# A nanobody against a clostridial single-stranded DNA-binding protein

The surface covered by this nanobody was a stretch of β-strands on the single-stranded DNA-binding protein from Clostridiaceae, where aromatic side chains lay among lysines, arginines and glutamates. All the structures here were predicted, and every verdict on binding came from scoring those computed interfaces, with nothing measured.

Target: MNKVLLIGRIVKTPELRHTTEKNIPYLKFILAVDREFKNINKDKETDFIQIALWGRIAESLVEHLEKGRLINVIGRLKVGSYEIQEGERKYYAEIIAEQINFLDFKKEEKTN

Starting nanobody: EVQLVESGGGVVQPGGSLRLSCAASGSLADFDVAAWYRQAPGKQRELVALIDVFERIESADSVKGRFTISRVNAKDTVYLQMNSLRPEDTALYYCYMQPYGLDDNDGYWGQGTLVTVSS

Predicted structure:
């Protein structure tokens, strides 16, 4: 089983994009997730997590995925990698979102 | 199909500058990672500089402060500005892009462009 559950805020409004070969819609954004610590005397820690959303759900949600929105993301972990030099690789991760729930009210529809 | 077109290689003197460019075909091409690698005769291929989809940059220690990778989002183009070139920078330079996608994708490599630094 590969399942990830997150609650956080959208850092920057994403743009809808399409792949070049199959013209599949997608979008990417960073979710800011505060750590649940009971230690109130020290700095807050925030995880910045890469989220990707693919297909029809990306098309239907892109206009709602605005900076600062509080969302729940349910998805799976995808791990990529690239070569540093022969025989040495570096790994990176992102979450492929399967479901997004909005947890706040849309406060303002106009920006200057 | 995505194709990588490289340009900007050549012969320069020590202390000189070159700018390499790599253009991906397709105006909507996106990448998880875009990078420049180099391979000198008798050496392993090594990462020179890398930029990811969030514009985070990594560079080899040997080129920090001298080489700068950058991208142009609207054109799917990646640049390597090479300043203060040294004879040890002589190598075949390869552009590499991992396209963004759900499927496992092999990355795409350019043909390579030769950079020669000699007096």
């Amino acid at each position: 089983m590969n399942k990830v559950l997150l609650i956080g805020r959208i850092v920057k409004t994403p743009e809808l994009r399409h792949t070049t070969e199959k013209n599949i819609p997608y979008l990417k954004f960073i979710l800011a997730v505060d750590r649940e610590f009971k230690n109130i005397n020290k700095d807050k820690e925030t995880d910045f997590i890469q989220i990707a959303l693919w297909g029809r759900i990306a098309e239907s949600l892109v206009e709602h995925l605005e900076k600062g929105r509080l969302i729940n993301v349910i998805g799976r972990l995808k791990v990529g990698s690239y070569e540093i030099q022969e025989g040495e690789r570096k790994y990176y991760a992102e979450i492929i979102a399967e479901q997004i729930n909005f947890l706040d009210f849309k406060k303002e529809e106009k920006t200057n | 199909e995505v194709q990588l077109v490289e340009s900007g290689g050549g012969v320069v003197q020590p202390g000189g500058s070159l700018r390499l460019s790599c253009a991906a075909s397709g105006s909507l091409a996106d990448f998880d990672v875009a990078a420049w690698y180099r391979q000198a005769p008798g050496k392993q291929r090594e990462l020179v500089a890398l930029i990811d989809v969030f514009e985070r940059i990594e560079s080899a220690d040997s080129v920090k402060g001298r080489f700068t990778i950058s991208r142009v989002n609207a054109k799917d183009t990646v640049y390597l500005q090479m300043n203060s070139l040294r004879p040890e920078d002589t190598a075949l330079y390869y552009c590499y892009m991992q396209p963004y996608g759900l499927d496992d994708n092999d990355g795409y490599w350019g043909q390579g462009t030769l950079v020669t630094v000699s007096s």

Numbering runs sequentially along each chain, without an antibody scheme. Mutations were always in the binder, and each mutant was built on and compared with the reference, the best design up to that point.

## 1. Position 53

With asparagine in place of Val53 in CDR2, the mutant ranked better and became the reference. Valine had packed against the target's Lys28; asparagine kept that contact and added a hydrogen bond from its backbone. A small polar residue probably suited this charged neighbourhood, although binder Asp32 lost its salt bridge to the same lysine.

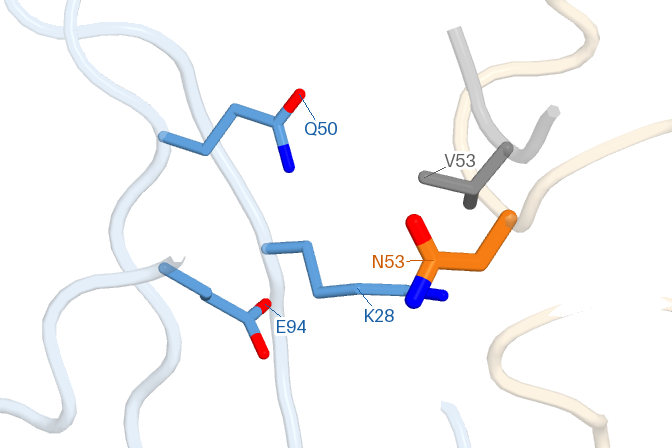
Asparagine in place of Val53 near Lys28, Gln50 and Glu94, with the old side chain gray, the new one orange and target residues blue. These views use one predicted model apiece and draw its polar contacts as dashes; the discussion ignores those that don't recur across predictions.

## 2. Positions 50 and 102

Methionine in place of Leu50 (CDR2) and tryptophan in place of Leu102 (CDR3) left the ranking about level, so the reference stood. Methionine lay against target Tyr82 just as leucine had. Tryptophan exchanged packing on target Trp54 for packing on Arg76, apparently an even trade.

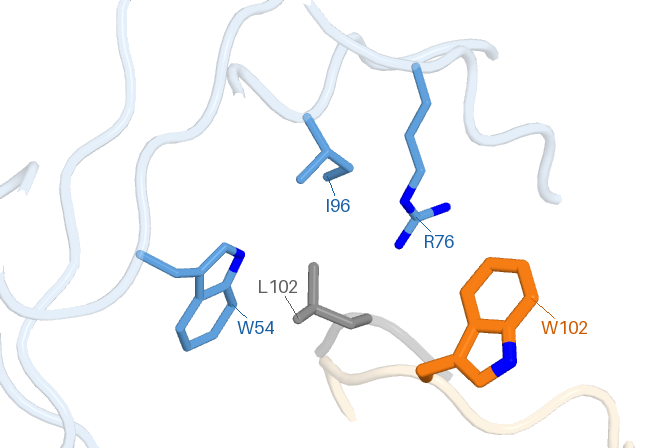
Tryptophan in place of Leu102, with target Trp54, Arg76 and Ile96.

## 3. Position 102

Glutamate in place of Leu102 was superior by the score and was kept. It still rested on target Trp54, while its backbone now hydrogen-bonded to Arg76, and the binder's neighbouring Asp103 formed a salt bridge with that arginine. The gain may have come from settling an acidic stretch of loop against a positive charge.

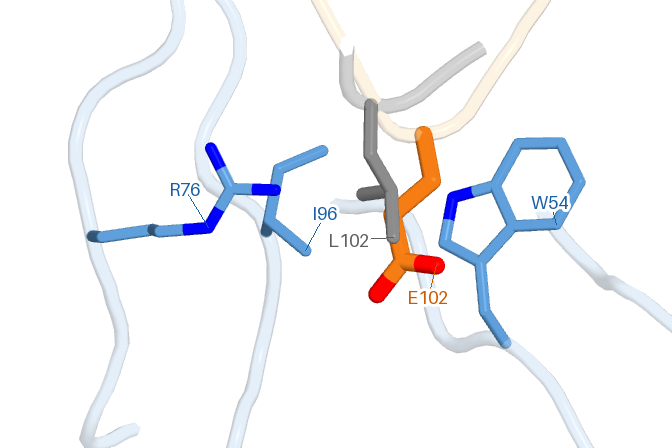
Glutamate in place of Leu102 beside target Trp54, Arg76 and Ile96.

## 4. Positions 53, 57, 101 and 102

Leucine in place of both Asn53 and Gly101, threonine in place of Ile57 and proline in place of Glu102 gave a mutant that ranked worse and was dropped. Backbone hydrogen bonds to target Lys28, Lys78 and Arg76 vanished, leaving only packing at 53, 101 and 102; position 57 made no stable contact either way. The lost bonds plausibly mattered, but no single mutation could be blamed.

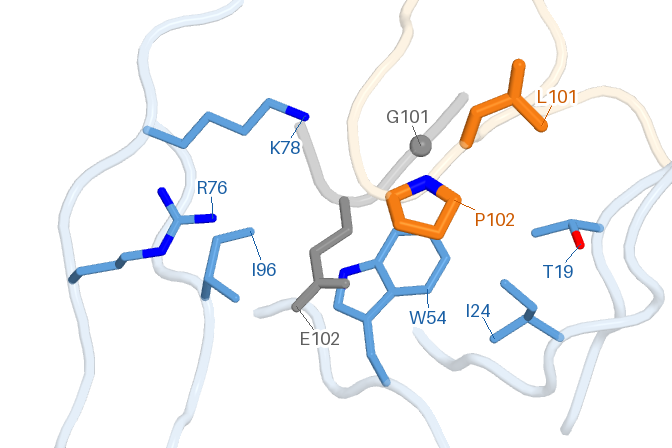
Proline in place of Glu102 and leucine in place of Gly101, near target Thr19, Trp54, Arg76 and Lys78.

## 5. Position 103

Threonine in place of Asp103 in CDR3 was predicted to bind worse and was discarded. The short, neutral side chain could not replace the salt bridge to target Arg76, and binder Glu102 lost its backbone bond there too. This suggested that the acid helped anchor the loop.

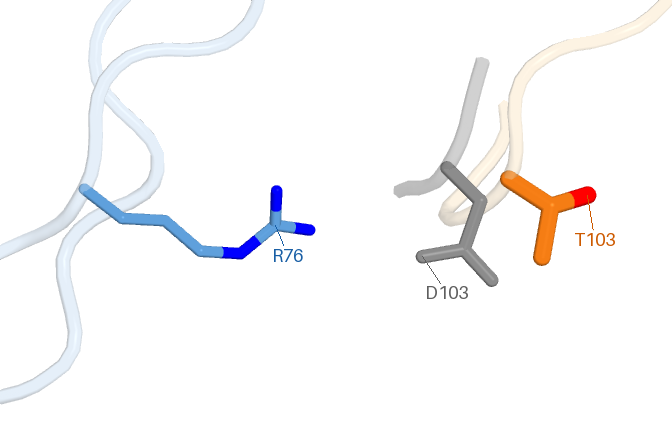
Threonine in place of Asp103, with target Arg76.

## 6. Position 106

The mutant with lysine in place of Asp106 was inferior by the score, leaving the reference unchanged. Neither side chain held a steady contact with the target, yet the backbone bonds from binder Asn53 and Glu102 disappeared. Any effect of reversing this CDR3 charge was presumably indirect.

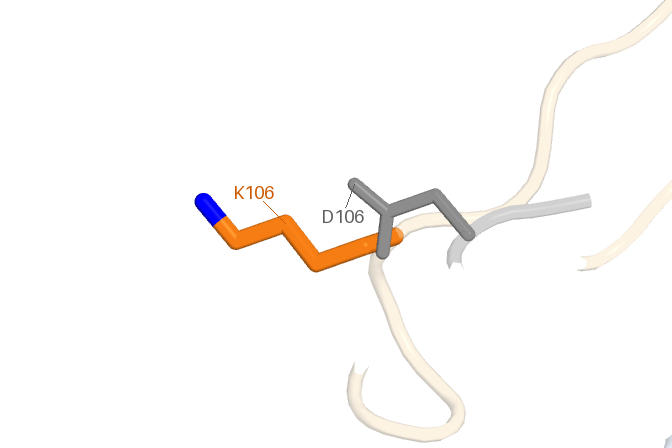
Lysine in place of Asp106, with no target residue near enough to draw.

## 7. Positions 33 and 98

Isoleucine in place of both Val33 (CDR1) and Gln98 (CDR3) made binding more likely, by the model, and both were carried forward. Ile33 packed on target Tyr82 and Tyr92 as valine had. Ile98 gave up glutamine's hydrogen bonds to target Ser81 and Tyr92 and only grazed them. Nonpolar bulk may suit these rings, but the contacts did not explain the gain.

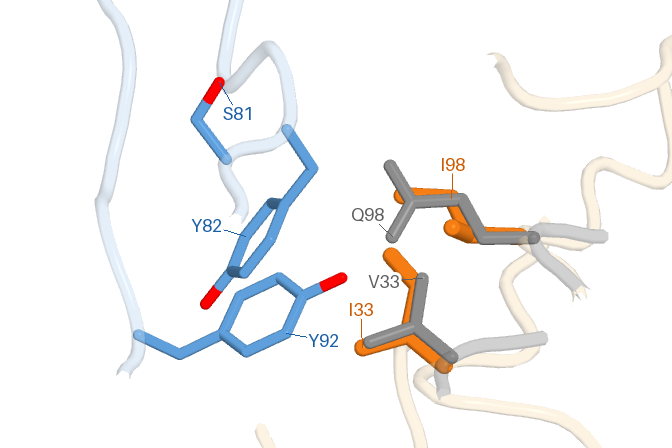
Isoleucine in place of Val33 and Gln98, by target Ser81, Tyr82 and Tyr92.

## 8. Positions 32, 50, 58 and 101

Glutamate in place of Asp32, phenylalanine in place of Leu50, glutamine in place of Glu58 and tyrosine in place of Gly101 ranked far worse and were rejected. The model could not place this nanobody reliably. In the reference, Asp32 and Glu58 had paired with target Lys78 and Lys90, so disturbed charge pairs or crowding by the new rings were possible causes.

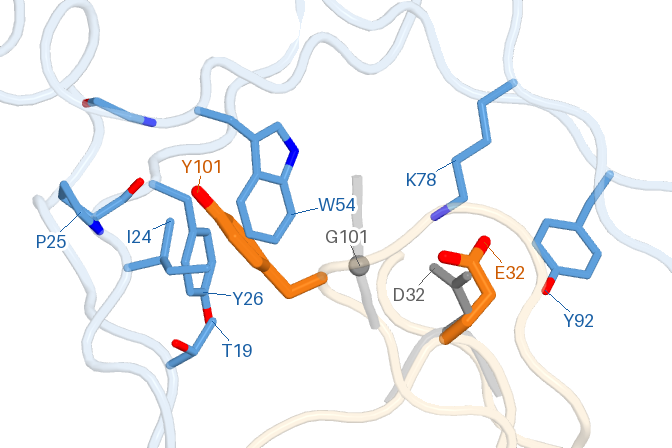
Glutamate in place of Asp32 and tyrosine in place of Gly101, laid onto the earlier pose near target Tyr26, Trp54, Lys78 and Tyr92.

## 9. Positions 53, 99, 100 and 102

This mutant had leucine in place of Asn53 and Pro99, phenylalanine in place of Tyr100 and tyrosine in place of Glu102. It was far inferior by the score and was set aside. The old residues at 53, 100 and 102 had hydrogen-bonded to target Lys28, Glu94 and Arg76 respectively; without a trustworthy pose, their fate was unknown.

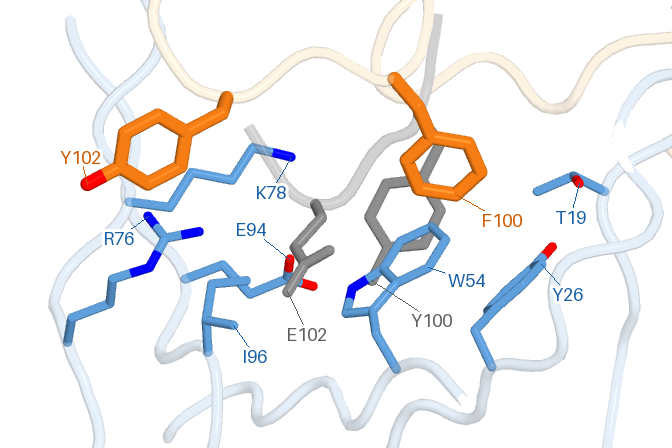
Phenylalanine in place of Tyr100 and tyrosine in place of Glu102, superposed on the earlier pose by target Tyr26, Trp54, Arg76 and Glu94.

## 10. Positions 30, 33, 100 and 102

With arginine in place of Asp30, valine in place of Ile33, methionine in place of Tyr100 and leucine in place of Glu102, predicted binding was far worse, and the reference stayed. No dependable pose emerged. Asp30, in CDR1, had paired with target Arg17, which an arginine might repel, and Tyr100 had packed among target Tyr26, Lys28, Trp54 and Glu94.

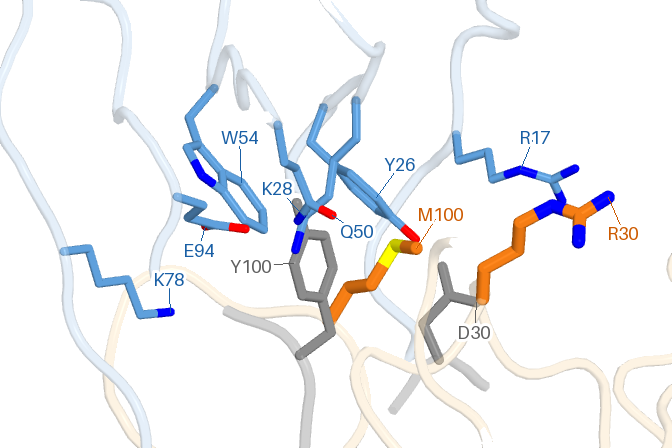
Methionine in place of Tyr100 and arginine in place of Asp30, with target Arg17, Tyr26, Lys28 and Trp54.

## 11. Positions 30, 98, 100 and 102

Arginine in place of Asp30, methionine in place of Tyr100 and leucine in place of both Ile98 and Glu102 ranked far worse and were not kept. Placement was again uncertain. The mutations shared with the previous mutant, which removed acids and a well-packed ring, were the likeliest cause as a group.

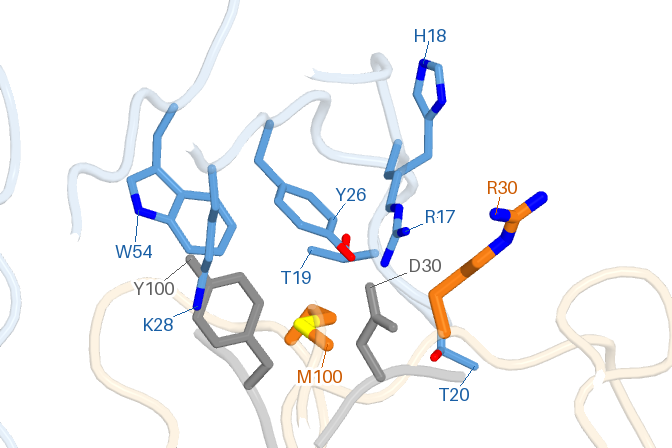
Methionine in place of Tyr100 and arginine in place of Asp30, near target Arg17, Thr20, Tyr26 and Trp54.

## 12. Position 105

Isoleucine in place of Asn105 made binding far less likely, by the model, and was abandoned. Asparagine had no persistent target contact, so the loss of a credible pose went unexplained. Perhaps a β-branched side chain did not fit the shape of CDR3.

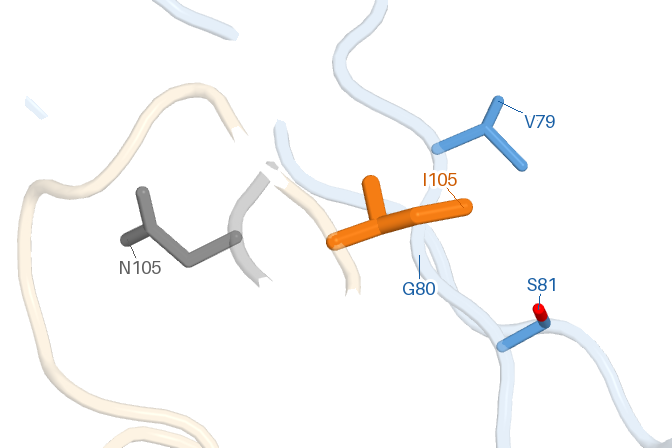
Isoleucine in place of Asn105, overlaid on the earlier pose beside target Val79, Gly80 and Ser81.

## 13. Positions 99, 100, 101 and 106

Leucine in place of Pro99 and Gly101, phenylalanine in place of Tyr100 and lysine in place of Asp106 ranked better, giving a new reference. The pose shifted. Leu99 reached target Tyr26, which proline had not, and Phe100 left Tyr26 and Trp54 to pack on Tyr82 and Tyr92, with a backbone bond to Lys28. Leu101 kept the backbone bond to target Lys78, while Lys106 merely brushed Glu21.

Each of these mutations had appeared in an inferior mutant, so their value seemed to depend on the combination, possibly through repacking of CDR3.

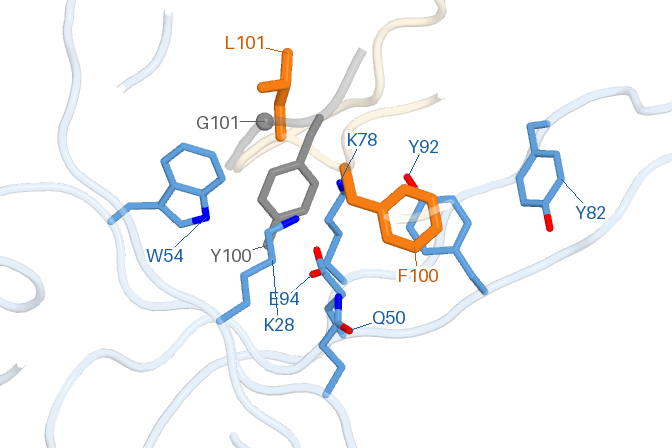
Phenylalanine in place of Tyr100 and leucine in place of Gly101, among target Lys28, Lys78, Tyr82 and Tyr92.

## 14. Positions 33 and 104

Methionine in place of Ile33 with tyrosine in place of Asp104 was predicted to bind far worse, and neither was retained. Methionine still touched target Tyr82, but tyrosine lost aspartate's backbone bond to Lys78 and the nanobody moved. That made position 104 the more obvious suspect, though it was not tested alone.

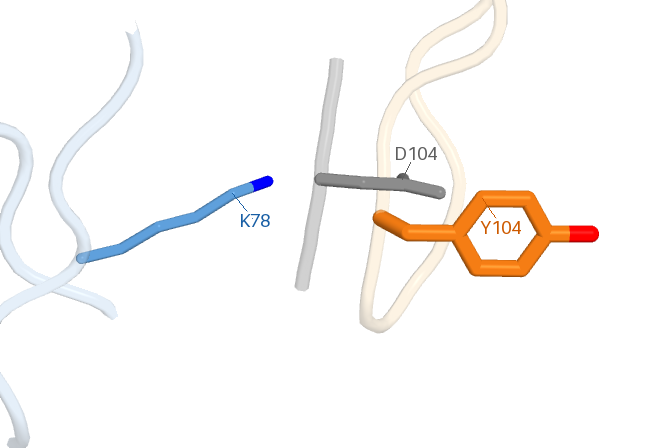
Tyrosine in place of Asp104, with target Lys78.

## 15. Positions 27, 30, 100 and 103

Leucine in place of Ser27, lysine in place of Asp30, valine in place of Phe100 and asparagine in place of Asp103 proved far inferior by the score and were dropped. In a shifted pose, Leu27 found no partner and Lys30 lay against the like-charged target Arg17. Valine moved from the target's tyrosine pair to Tyr26 and Trp54, and the Arg76 salt bridge was lost, as it had been with threonine at 103.

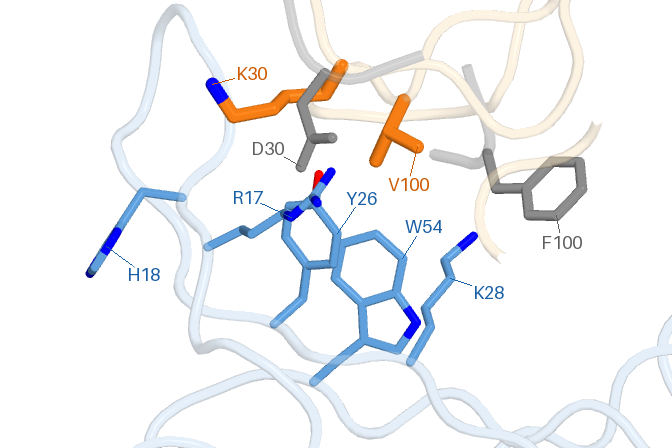
Valine in place of Phe100 and lysine in place of Asp30, with the old binder laid onto the new pose near target Arg17, Tyr26 and Trp54.

## 16. Positions 50, 58, 100 and 104

The reference also held against histidine in place of Leu50, phenylalanine in place of Glu58, proline in place of Phe100 and serine in place of Asp104, which ranked far worse. The pose changed, with histidine hydrogen-bonding to target Tyr82 and serine preserving the backbone bond to Lys78. These apparently could not offset losing the salt bridge to target Lys90 and phenylalanine's packing, as proline reached only Tyr26.

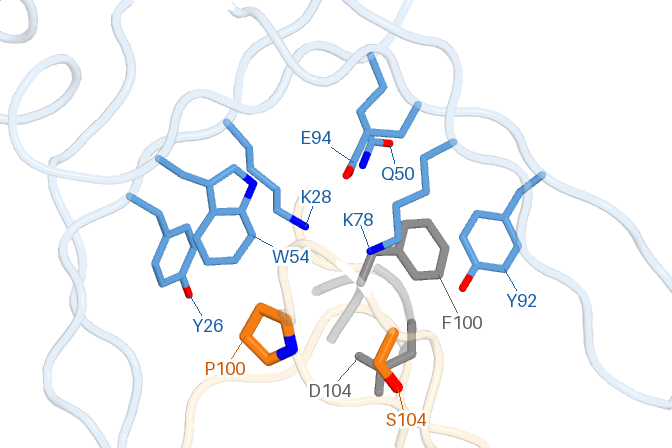
Proline in place of Phe100 and serine in place of Asp104, near target Tyr26, Lys78 and Tyr92.

## 17. Positions 58, 100, 102 and 104

Tyrosine in place of Glu58, tryptophan in place of Phe100, aspartate in place of Glu102 and phenylalanine in place of Asp104 were far less likely to bind, by the model, and were rejected. The nanobody shifted, tryptophan settling on target Trp54, Lys78 and Ile96 while Asp102 turned to Lys22. The rings at 58 and 104 found no lasting partners to replace the acids' links to target Lys90 and Lys78.

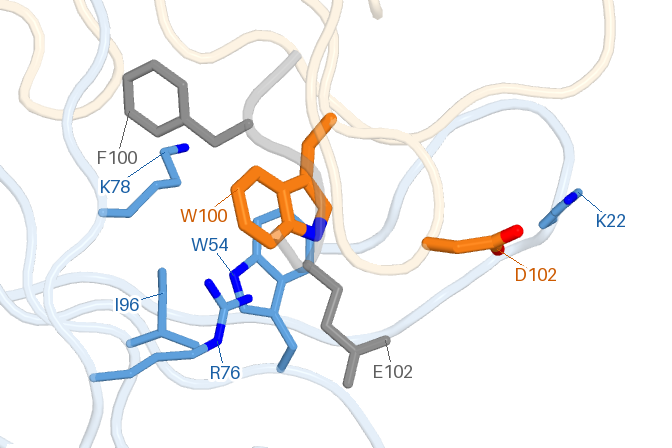
Tryptophan in place of Phe100 and aspartate in place of Glu102, with the old binder superposed on the new pose by target Lys22, Trp54, Arg76 and Lys78.

## What the predictions favored

Mutant 13 was the best overall, ranking far better than the start with a confidently predicted interface.

Final nanobody: EVQLVESGGGVVQPGGSLRLSCAASGSLADFDIAAWYRQAPGKQRELVALIDNFERIESADSVKGRFTISRVNAKDTVYLQMNSLRPEDTALYYCYMILFLEDDNKGYWGQGTLVTVSS

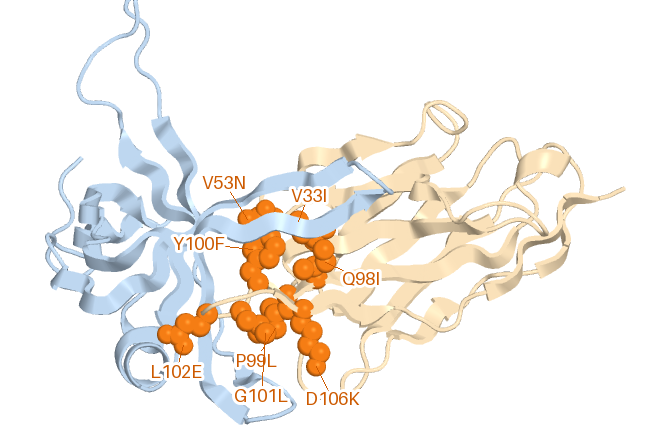
The final complex, with the target pale blue, the binder pale orange and side chains that differ from the start as orange spheres.

The predictions favored nonpolar side chains against the target's tyrosines: binder Ile33 and Ile98 on Tyr82, Leu99 on Tyr26, and Phe100 on Tyr82 and Tyr92. Around these they favored acids, with binder Glu102 and Asp103 at target Arg76, Asp32 at Lys28 and Glu58 at Lys90, plus backbone bonds from 101 and 104 to Lys78. Asparagine suited binder positions 53 and 105, finally hydrogen-bonding to target Gln50 and Tyr92 respectively.

The clearest things to avoid, by the model, were removing the acid at 103 and putting isoleucine at 105. Positive charge at 30, replacement of Glu58 or Asp104, and anything tried at 100 other than tyrosine or phenylalanine also fared badly, though always alongside other mutations.